# Side-chain replacements in a minibinder against a RES domain-containing protein

The target is a RES domain-containing protein from Gammaproteobacteria, and the sequence used may represent one domain of it. Its binding site spans helices and adjoining loops, where hydrophobic patches lie among charged side chains. The binder is a 64-residue miniprotein with three helices. All structures and binding outcomes described here are predicted computationally, not measured.

Target sequence: MTAAMHYKEVHSNSYRLIPSHFPPIALFENLLDPTELEAAYALESLTNDRLQDQTGNIALVAPEDRVTGPGTTAIMAAFTHTGIPSRFTDGRFGIYYAGLNLETALAESRFSRTRFLQATNEPPQMLTMRCYSCEVHTPLVDVRADPQVHNPDSFVYAQAIGRQLKAQNEMGILYQSVRHAGGECIAALRPKALTPPAIQAGHYQFYWDGDSISHVLAVETIF

Starting binder sequence: MIERLIKTLEDFFDYLLENYEGRDFFDGFKEYLDMIDASDLTDNQKMIVKHFIKRYLFFATAPQ

Each mutant is built on and compared with the baseline, the best design up to that point.

## F29M/P63G

F29M/P63G is favored by the calculation over the starting design. In binder helix 2, Met29 keeps the phenylalanine's contacts with target Phe116 and Thr120. In the binder's tail, Pro63 lies against target Arg16 and Leu17, whereas Gly63 hydrogen-bonds to Arg16 through its backbone, and neighboring Gln64 reaches target Pro85 and Ser86. A more flexible tail may settle more easily, although neither replacement is tested alone. Both enter the baseline.

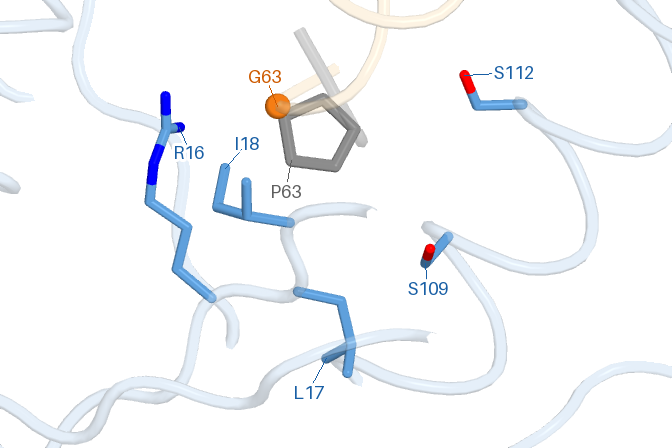
P63G is shown near target Arg16, Leu17 and Ile18, with the old side chain gray, the new residue orange and target residues blue. Only one of the repeated predictions is pictured each time, with dashes for its possible hydrogen bonds; some don't hold up in repeat predictions, and the text doesn't count them.

## I2K/F52A

I2K/F52A leaves predicted binding essentially unchanged, and the baseline stays. Lys2 in binder helix 1 turns a packing contact with target Glu38 into a salt bridge. In helix 3, Phe52 covers target Ile25, Ala40, Leu43 and Glu44, of which alanine reaches only Leu43. The new charge pair may offset the lost packing, or both changes may matter little.

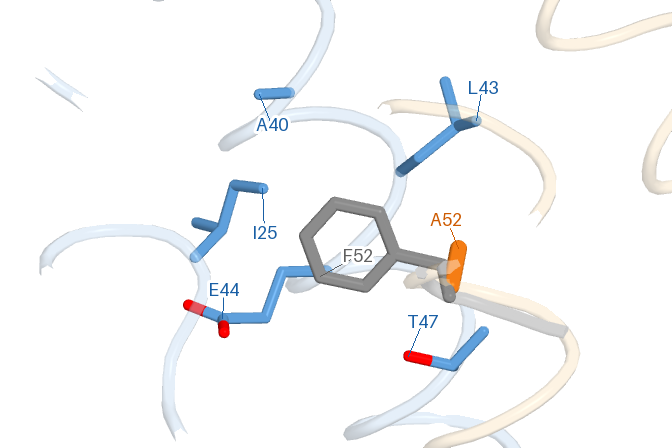
F52A is shown with target Ile25, Ala40, Leu43 and Glu44.

## L5Y/H51M

L5Y/H51M is predicted to diminish binding and is set aside. Tyr5 in binder helix 1 keeps target Leu43 and adds Ala39, while binder Met1 loses its contacts. In helix 3, Met51 touches target Ile25 and Phe28 but gives up the histidine's packing against Phe22 and its hydrogen bond to the Pro23 backbone. Losing that polar anchor is a plausible cost, though the tyrosine may also contribute.

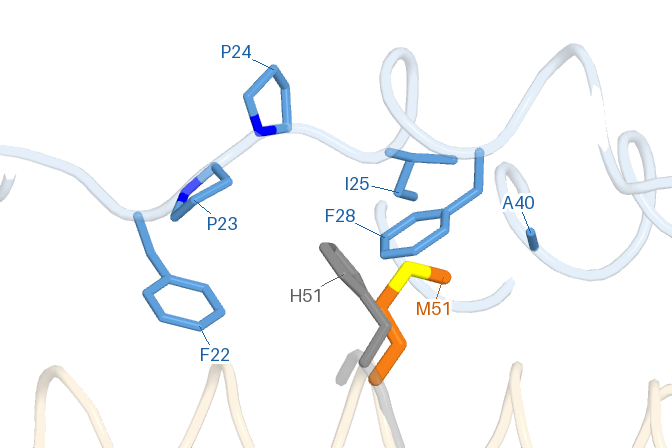
H51M appears beside target Phe22, Pro23, Ile25 and Phe28.

## M47V/H51Y

The calculation rates M47V/H51Y level with the baseline, so neither replacement is kept. In binder helix 3, the shorter Val47 retains target Phe28 but loses Leu32. Tyr51 spreads across the target segment from Phe22 to Ile25, touches Phe28, and hydrogen-bonds to the backbones of Pro23 and Ile25. Another polar aromatic thus appears able to stand in for histidine.

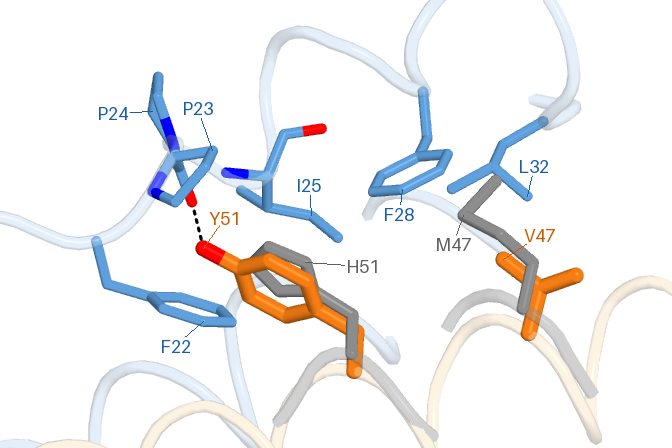
H51Y and M47V are drawn with target Phe22, Pro23, Ile25, Phe28 and Leu32.

## F26N/F59T

F26N/F59T has no appreciable effect on predicted binding and is not retained. Asn26 in binder helix 2 still lies against target Arg115 and Phe116 and adds a hydrogen bond to the Phe116 backbone. In helix 3, Thr59 keeps target Leu51 but loses the phenylalanine's reach from Pro19 to Phe22. New hydrogen bonds, including those from binder Gly22 to target Phe155 and Gln159, may compensate.

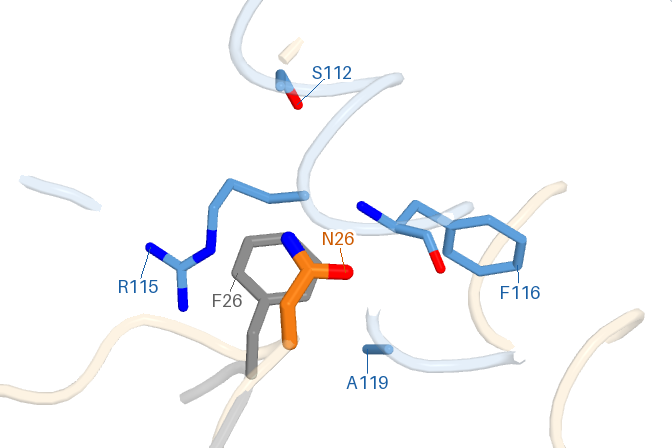
F26N is shown among target Ser112, Arg115, Phe116 and Ala119.

## L33Q

L33Q is disfavored by the calculation, and the baseline stands. Leu33 in binder helix 2 rests on target Thr120, whereas glutamine only grazes Ala119. Nearby, binder Lys30 loses its contact with target Ala119, and farther away binder Glu21 approaches the like-charged target Asp90. A polar amide is probably a poor substitute for leucine against the threonine's methyl group.

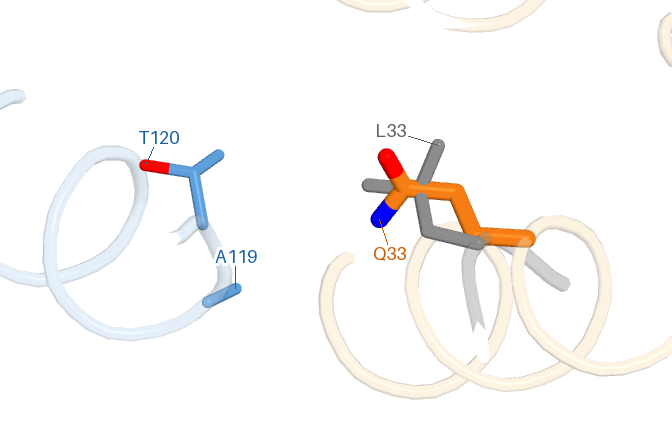
L33Q appears next to target Ala119 and Thr120.

## H51N/Y56M

H51N/Y56M is predicted to diminish binding and is dropped. In binder helix 3, Asn51 touches only target Ile25, losing Phe22 and the hydrogen bond to the Pro23 backbone. Met56 keeps target Leu51 but exchanges Arg50 for Thr47. The effects cannot be separated, but both disfavored mutants at position 51 lose the same contacts, which tyrosine preserves. This suggests that the target loop prefers a ring able to donate a hydrogen bond.

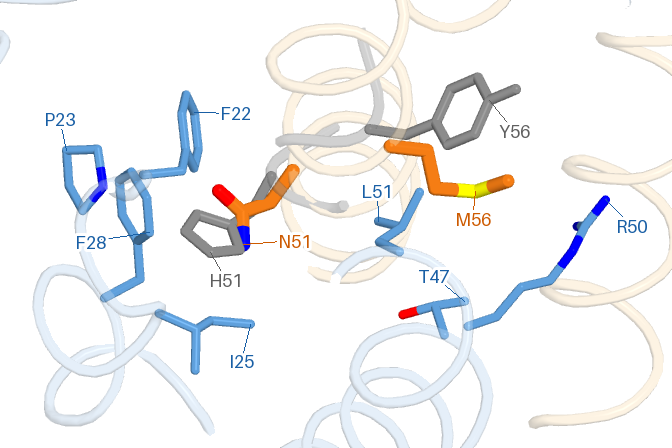
H51N and Y56M are shown with target Phe22, Pro23, Ile25, Thr47, Arg50 and Leu51.

## R55K/F59Y

With R55K/F59Y, predicted binding holds steady, as does the baseline. Lys55 in binder helix 3 preserves the arginine's charge, its contact with target Phe22 and its hydrogen bond to Asn48, while packing replaces the bond to Thr47. Tyr59 gains a hydrogen bond to the target Phe22 backbone but leaves Pro19 and Ser20. These conservative replacements seem to trade contacts of similar worth.

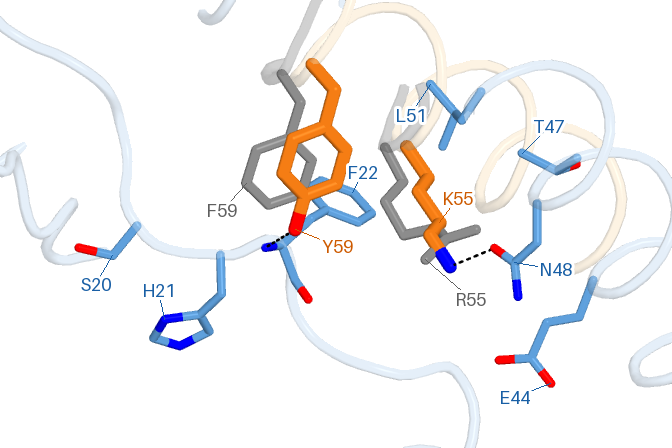
F59Y and R55K are drawn beside target His21, Phe22, Thr47, Asn48 and Leu51.

## Y20G/L57V

Y20G/L57V is predicted to boost binding and becomes the baseline. In the binder's first loop, Tyr20 contacts target Pro85 and hydrogen-bonds to Gln159, while glycine hardly meets either. However, the backbone of binder Gly22 now bonds to target Phe155 and Gln159. Val57 in helix 3 keeps the leucine's contact with target Phe116, and the binder's tail loses hydrogen bonds to target Arg16 and Pro85. Removing the ring may let the loop fit more closely, but the valine's share is unresolved.

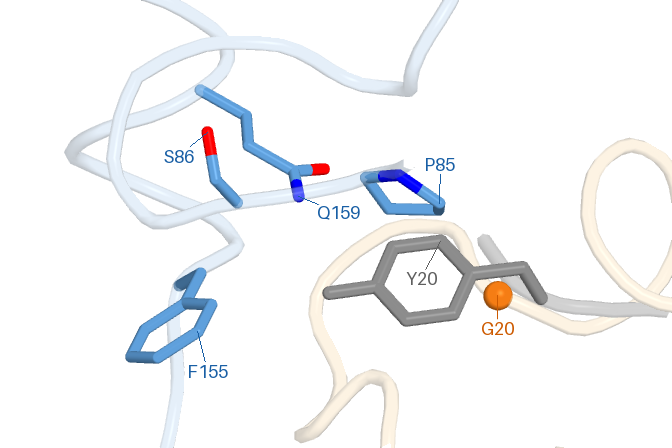
Y20G is shown near target Pro85, Ser86, Phe155 and Gln159.

## L17P/R55Q

The calculation neither favors nor disfavors L17P/R55Q, which is not carried forward. Leu17 in binder helix 1 lies against target Gly83 and Gly91, whereas proline merely brushes Gly83. Gln55 in helix 3 retains target Phe22 but loses the hydrogen bonds to Thr47 and Asn48. The contacts do not explain why these losses cost so little.

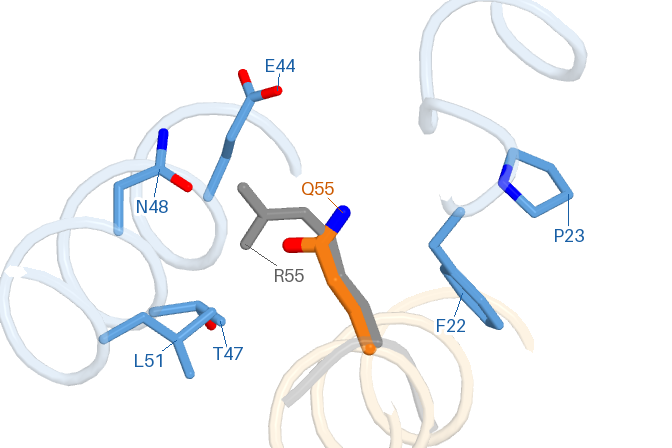
R55Q appears with target Phe22, Thr47, Asn48 and Leu51.

## L33V

L33V is disfavored by the calculation, so leucine remains. Like glutamine at this helix 2 position, valine loses target Thr120 and makes only glancing contact with Ala119. Because valine is nonpolar, hydrophobicity alone appears insufficient. Leucine's length and shape probably matter, and valine's lower helix propensity may add to the penalty.

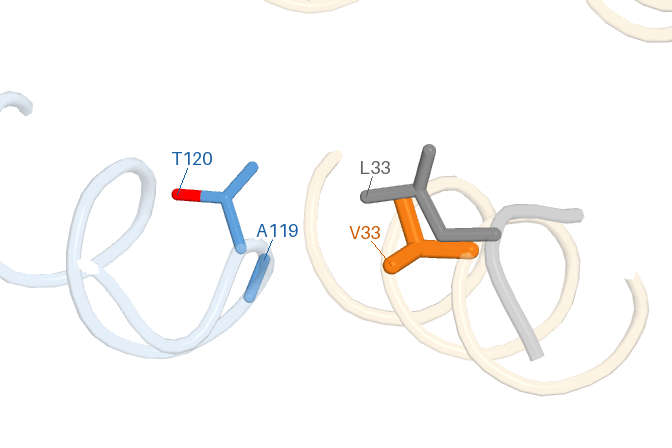
L33V is drawn beside target Ala119 and Thr120.

## F26Y

F26Y makes little difference to predicted binding and is not adopted. The ring in binder helix 2 still lies on target Arg115 and Phe116, and the tyrosine adds hydrogen bonds to Ser112 and Arg113. These bonds may only repay the cost of removing water from the hydroxyl group.

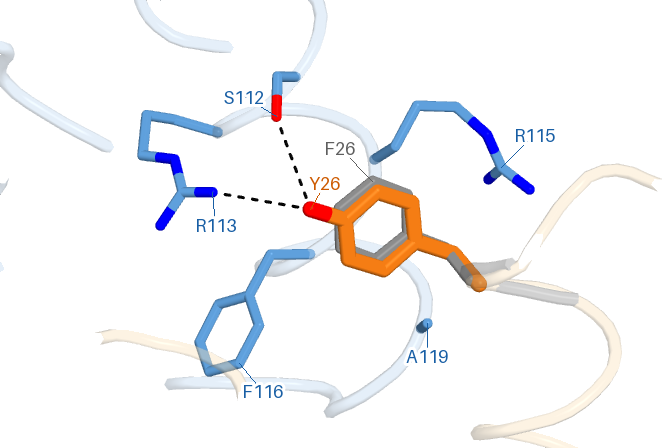
F26Y is shown among target Ser112, Arg113, Arg115 and Phe116.

## F25A

F25A is predicted to boost binding and joins the baseline. At the start of binder helix 2, Phe25 lies against target Ile84 and Pro85. Alanine gives up Ile84 but keeps Pro85 and forms a backbone-to-backbone hydrogen bond with it. Binder Arg23 also gains a backbone hydrogen bond to target Gln159, and binder Asp24 meets target Phe155. The smaller side chain probably lets this stretch of main chain approach the target loops.

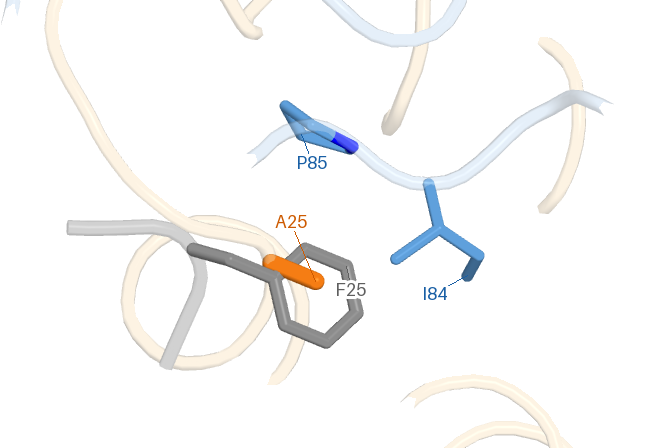
F25A appears next to target Ile84 and Pro85.

## R55K/F58L

R55K/F58L is neutral in the calculation, leaving the baseline in place. Binder Lys55 again keeps the hydrogen bond to target Asn48. One turn along helix 3, Leu58 preserves the phenylalanine's contacts with target Pro19, Phe22 and Phe116 and its backbone hydrogen bond to Arg113, but no longer reaches Leu127. An aliphatic side chain seems adequate for this hydrophobic pocket.

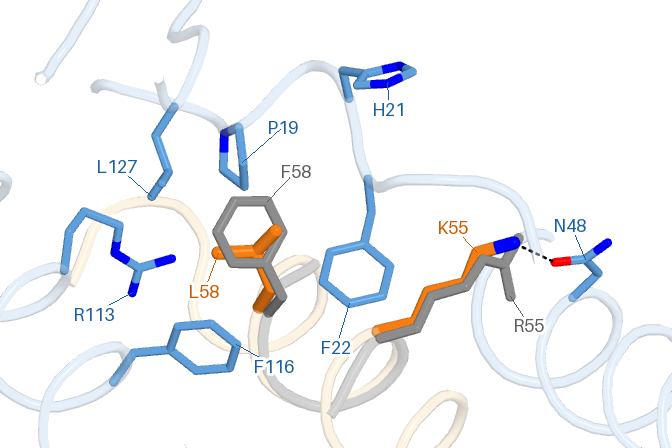
F58L and R55K are shown with target Pro19, Phe22, Asn48, Arg113, Phe116 and Leu127.

## L17Q/A25L

The calculation disfavors L17Q/A25L, and both replacements are discarded. In the baseline, binder Leu17 contacts target Gly83, Gly91 and Arg92, whereas glutamine finds no lasting partner. Binder Leu25 still touches target Pro85 but loses the backbone hydrogen bond, and binder Gly20 and Arg23 lose theirs to target Gln159. Renewed bulk at position 25 may push the main chain away, consistent with the phenylalanine result, although Gln17 could share the responsibility.

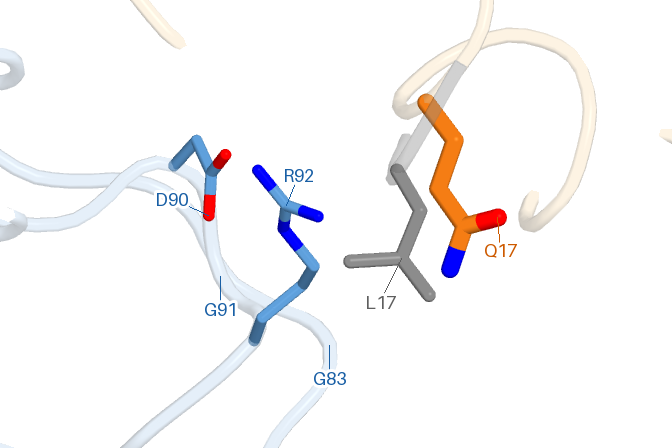
L17Q is drawn near target Gly83, Asp90, Gly91 and Arg92.

## F52V

F52V leaves predicted binding about where it is and is not kept. Valine in binder helix 3 retains target Leu43 and Glu44, loses Ile25 and Ala40, and adds Thr47. Together with the earlier alanine mutant, this suggests that the large ring is dispensable despite its broad contact.

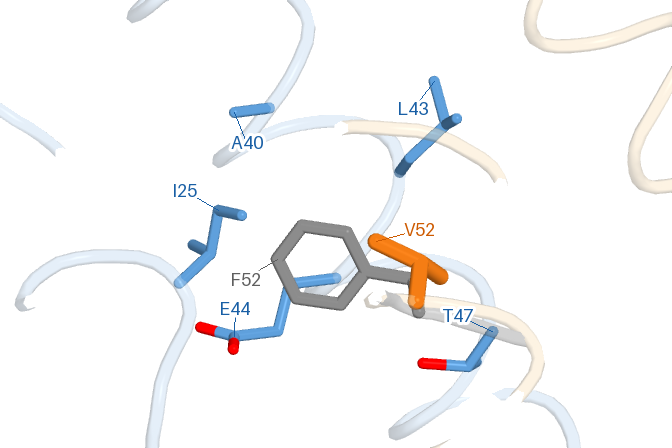
F52V is shown with target Ile25, Ala40, Leu43, Glu44 and Thr47.

## Y20G/F25A/F29M/L57V/P63G

The best design overall carries Y20G/F25A/F29M/L57V/P63G. The calculation favors it over the start by a large margin, and its interface is predicted with confidence.

Final binder sequence: MIERLIKTLEDFFDYLLENGEGRDAFDGMKEYLDMIDASDLTDNQKMIVKHFIKRYVFFATAGQ

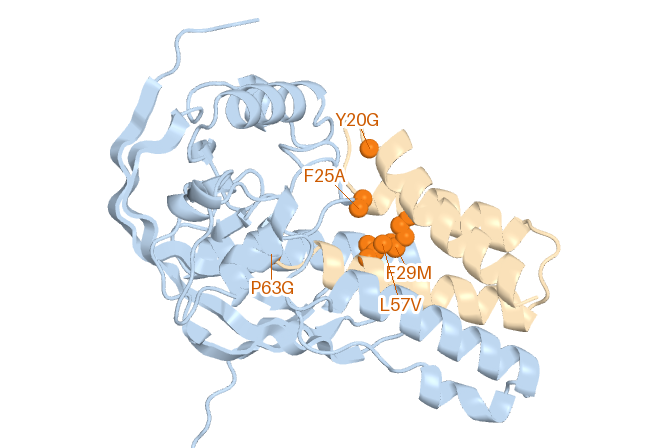
The final complex is shown with the target pale blue, the binder pale orange and the side chains that differ from the start as orange spheres.

## What the target wants from a binder

The predictions favor a largely hydrophobic interface edged by backbone hydrogen bonds. Binder helix 3 supplies much of the packing, with Ile48 against target Leu32 and Ala40, and Phe58 and Phe59 around target Pro19 and Phe22. Binder Leu5, Leu9 and Phe13 follow the target helix from Leu43 to Arg50. Binder Asp24 and Asp27 pair with target Arg115, and binder Lys54 with target Glu122, although no mutant tests these salt bridges.

The clearest preferences, each isolated by single replacements, are alanine over phenylalanine at binder position 25 and leucine over glutamine or valine at 33, even though Leu33 has no steady target contact in the final model. Paired replacements suggest a hydrogen-bonding aromatic at 51, either histidine or tyrosine. They also support glycine at 20 and 63, alongside Val57 and Met29, respectively. Binder positions 26, 52, 55, 58 and 59 accept the alternatives tried without predicted gain.

The predictions argue against bulk at binder position 25, a polar or shorter side chain at 33, and probably methionine or asparagine at 51. Extra side-chain hydrogen bonds do not reliably help. Near target Pro85, Phe155 and Gln159, the calculation favors small residues that appear to let the binder's main chain make the bonds.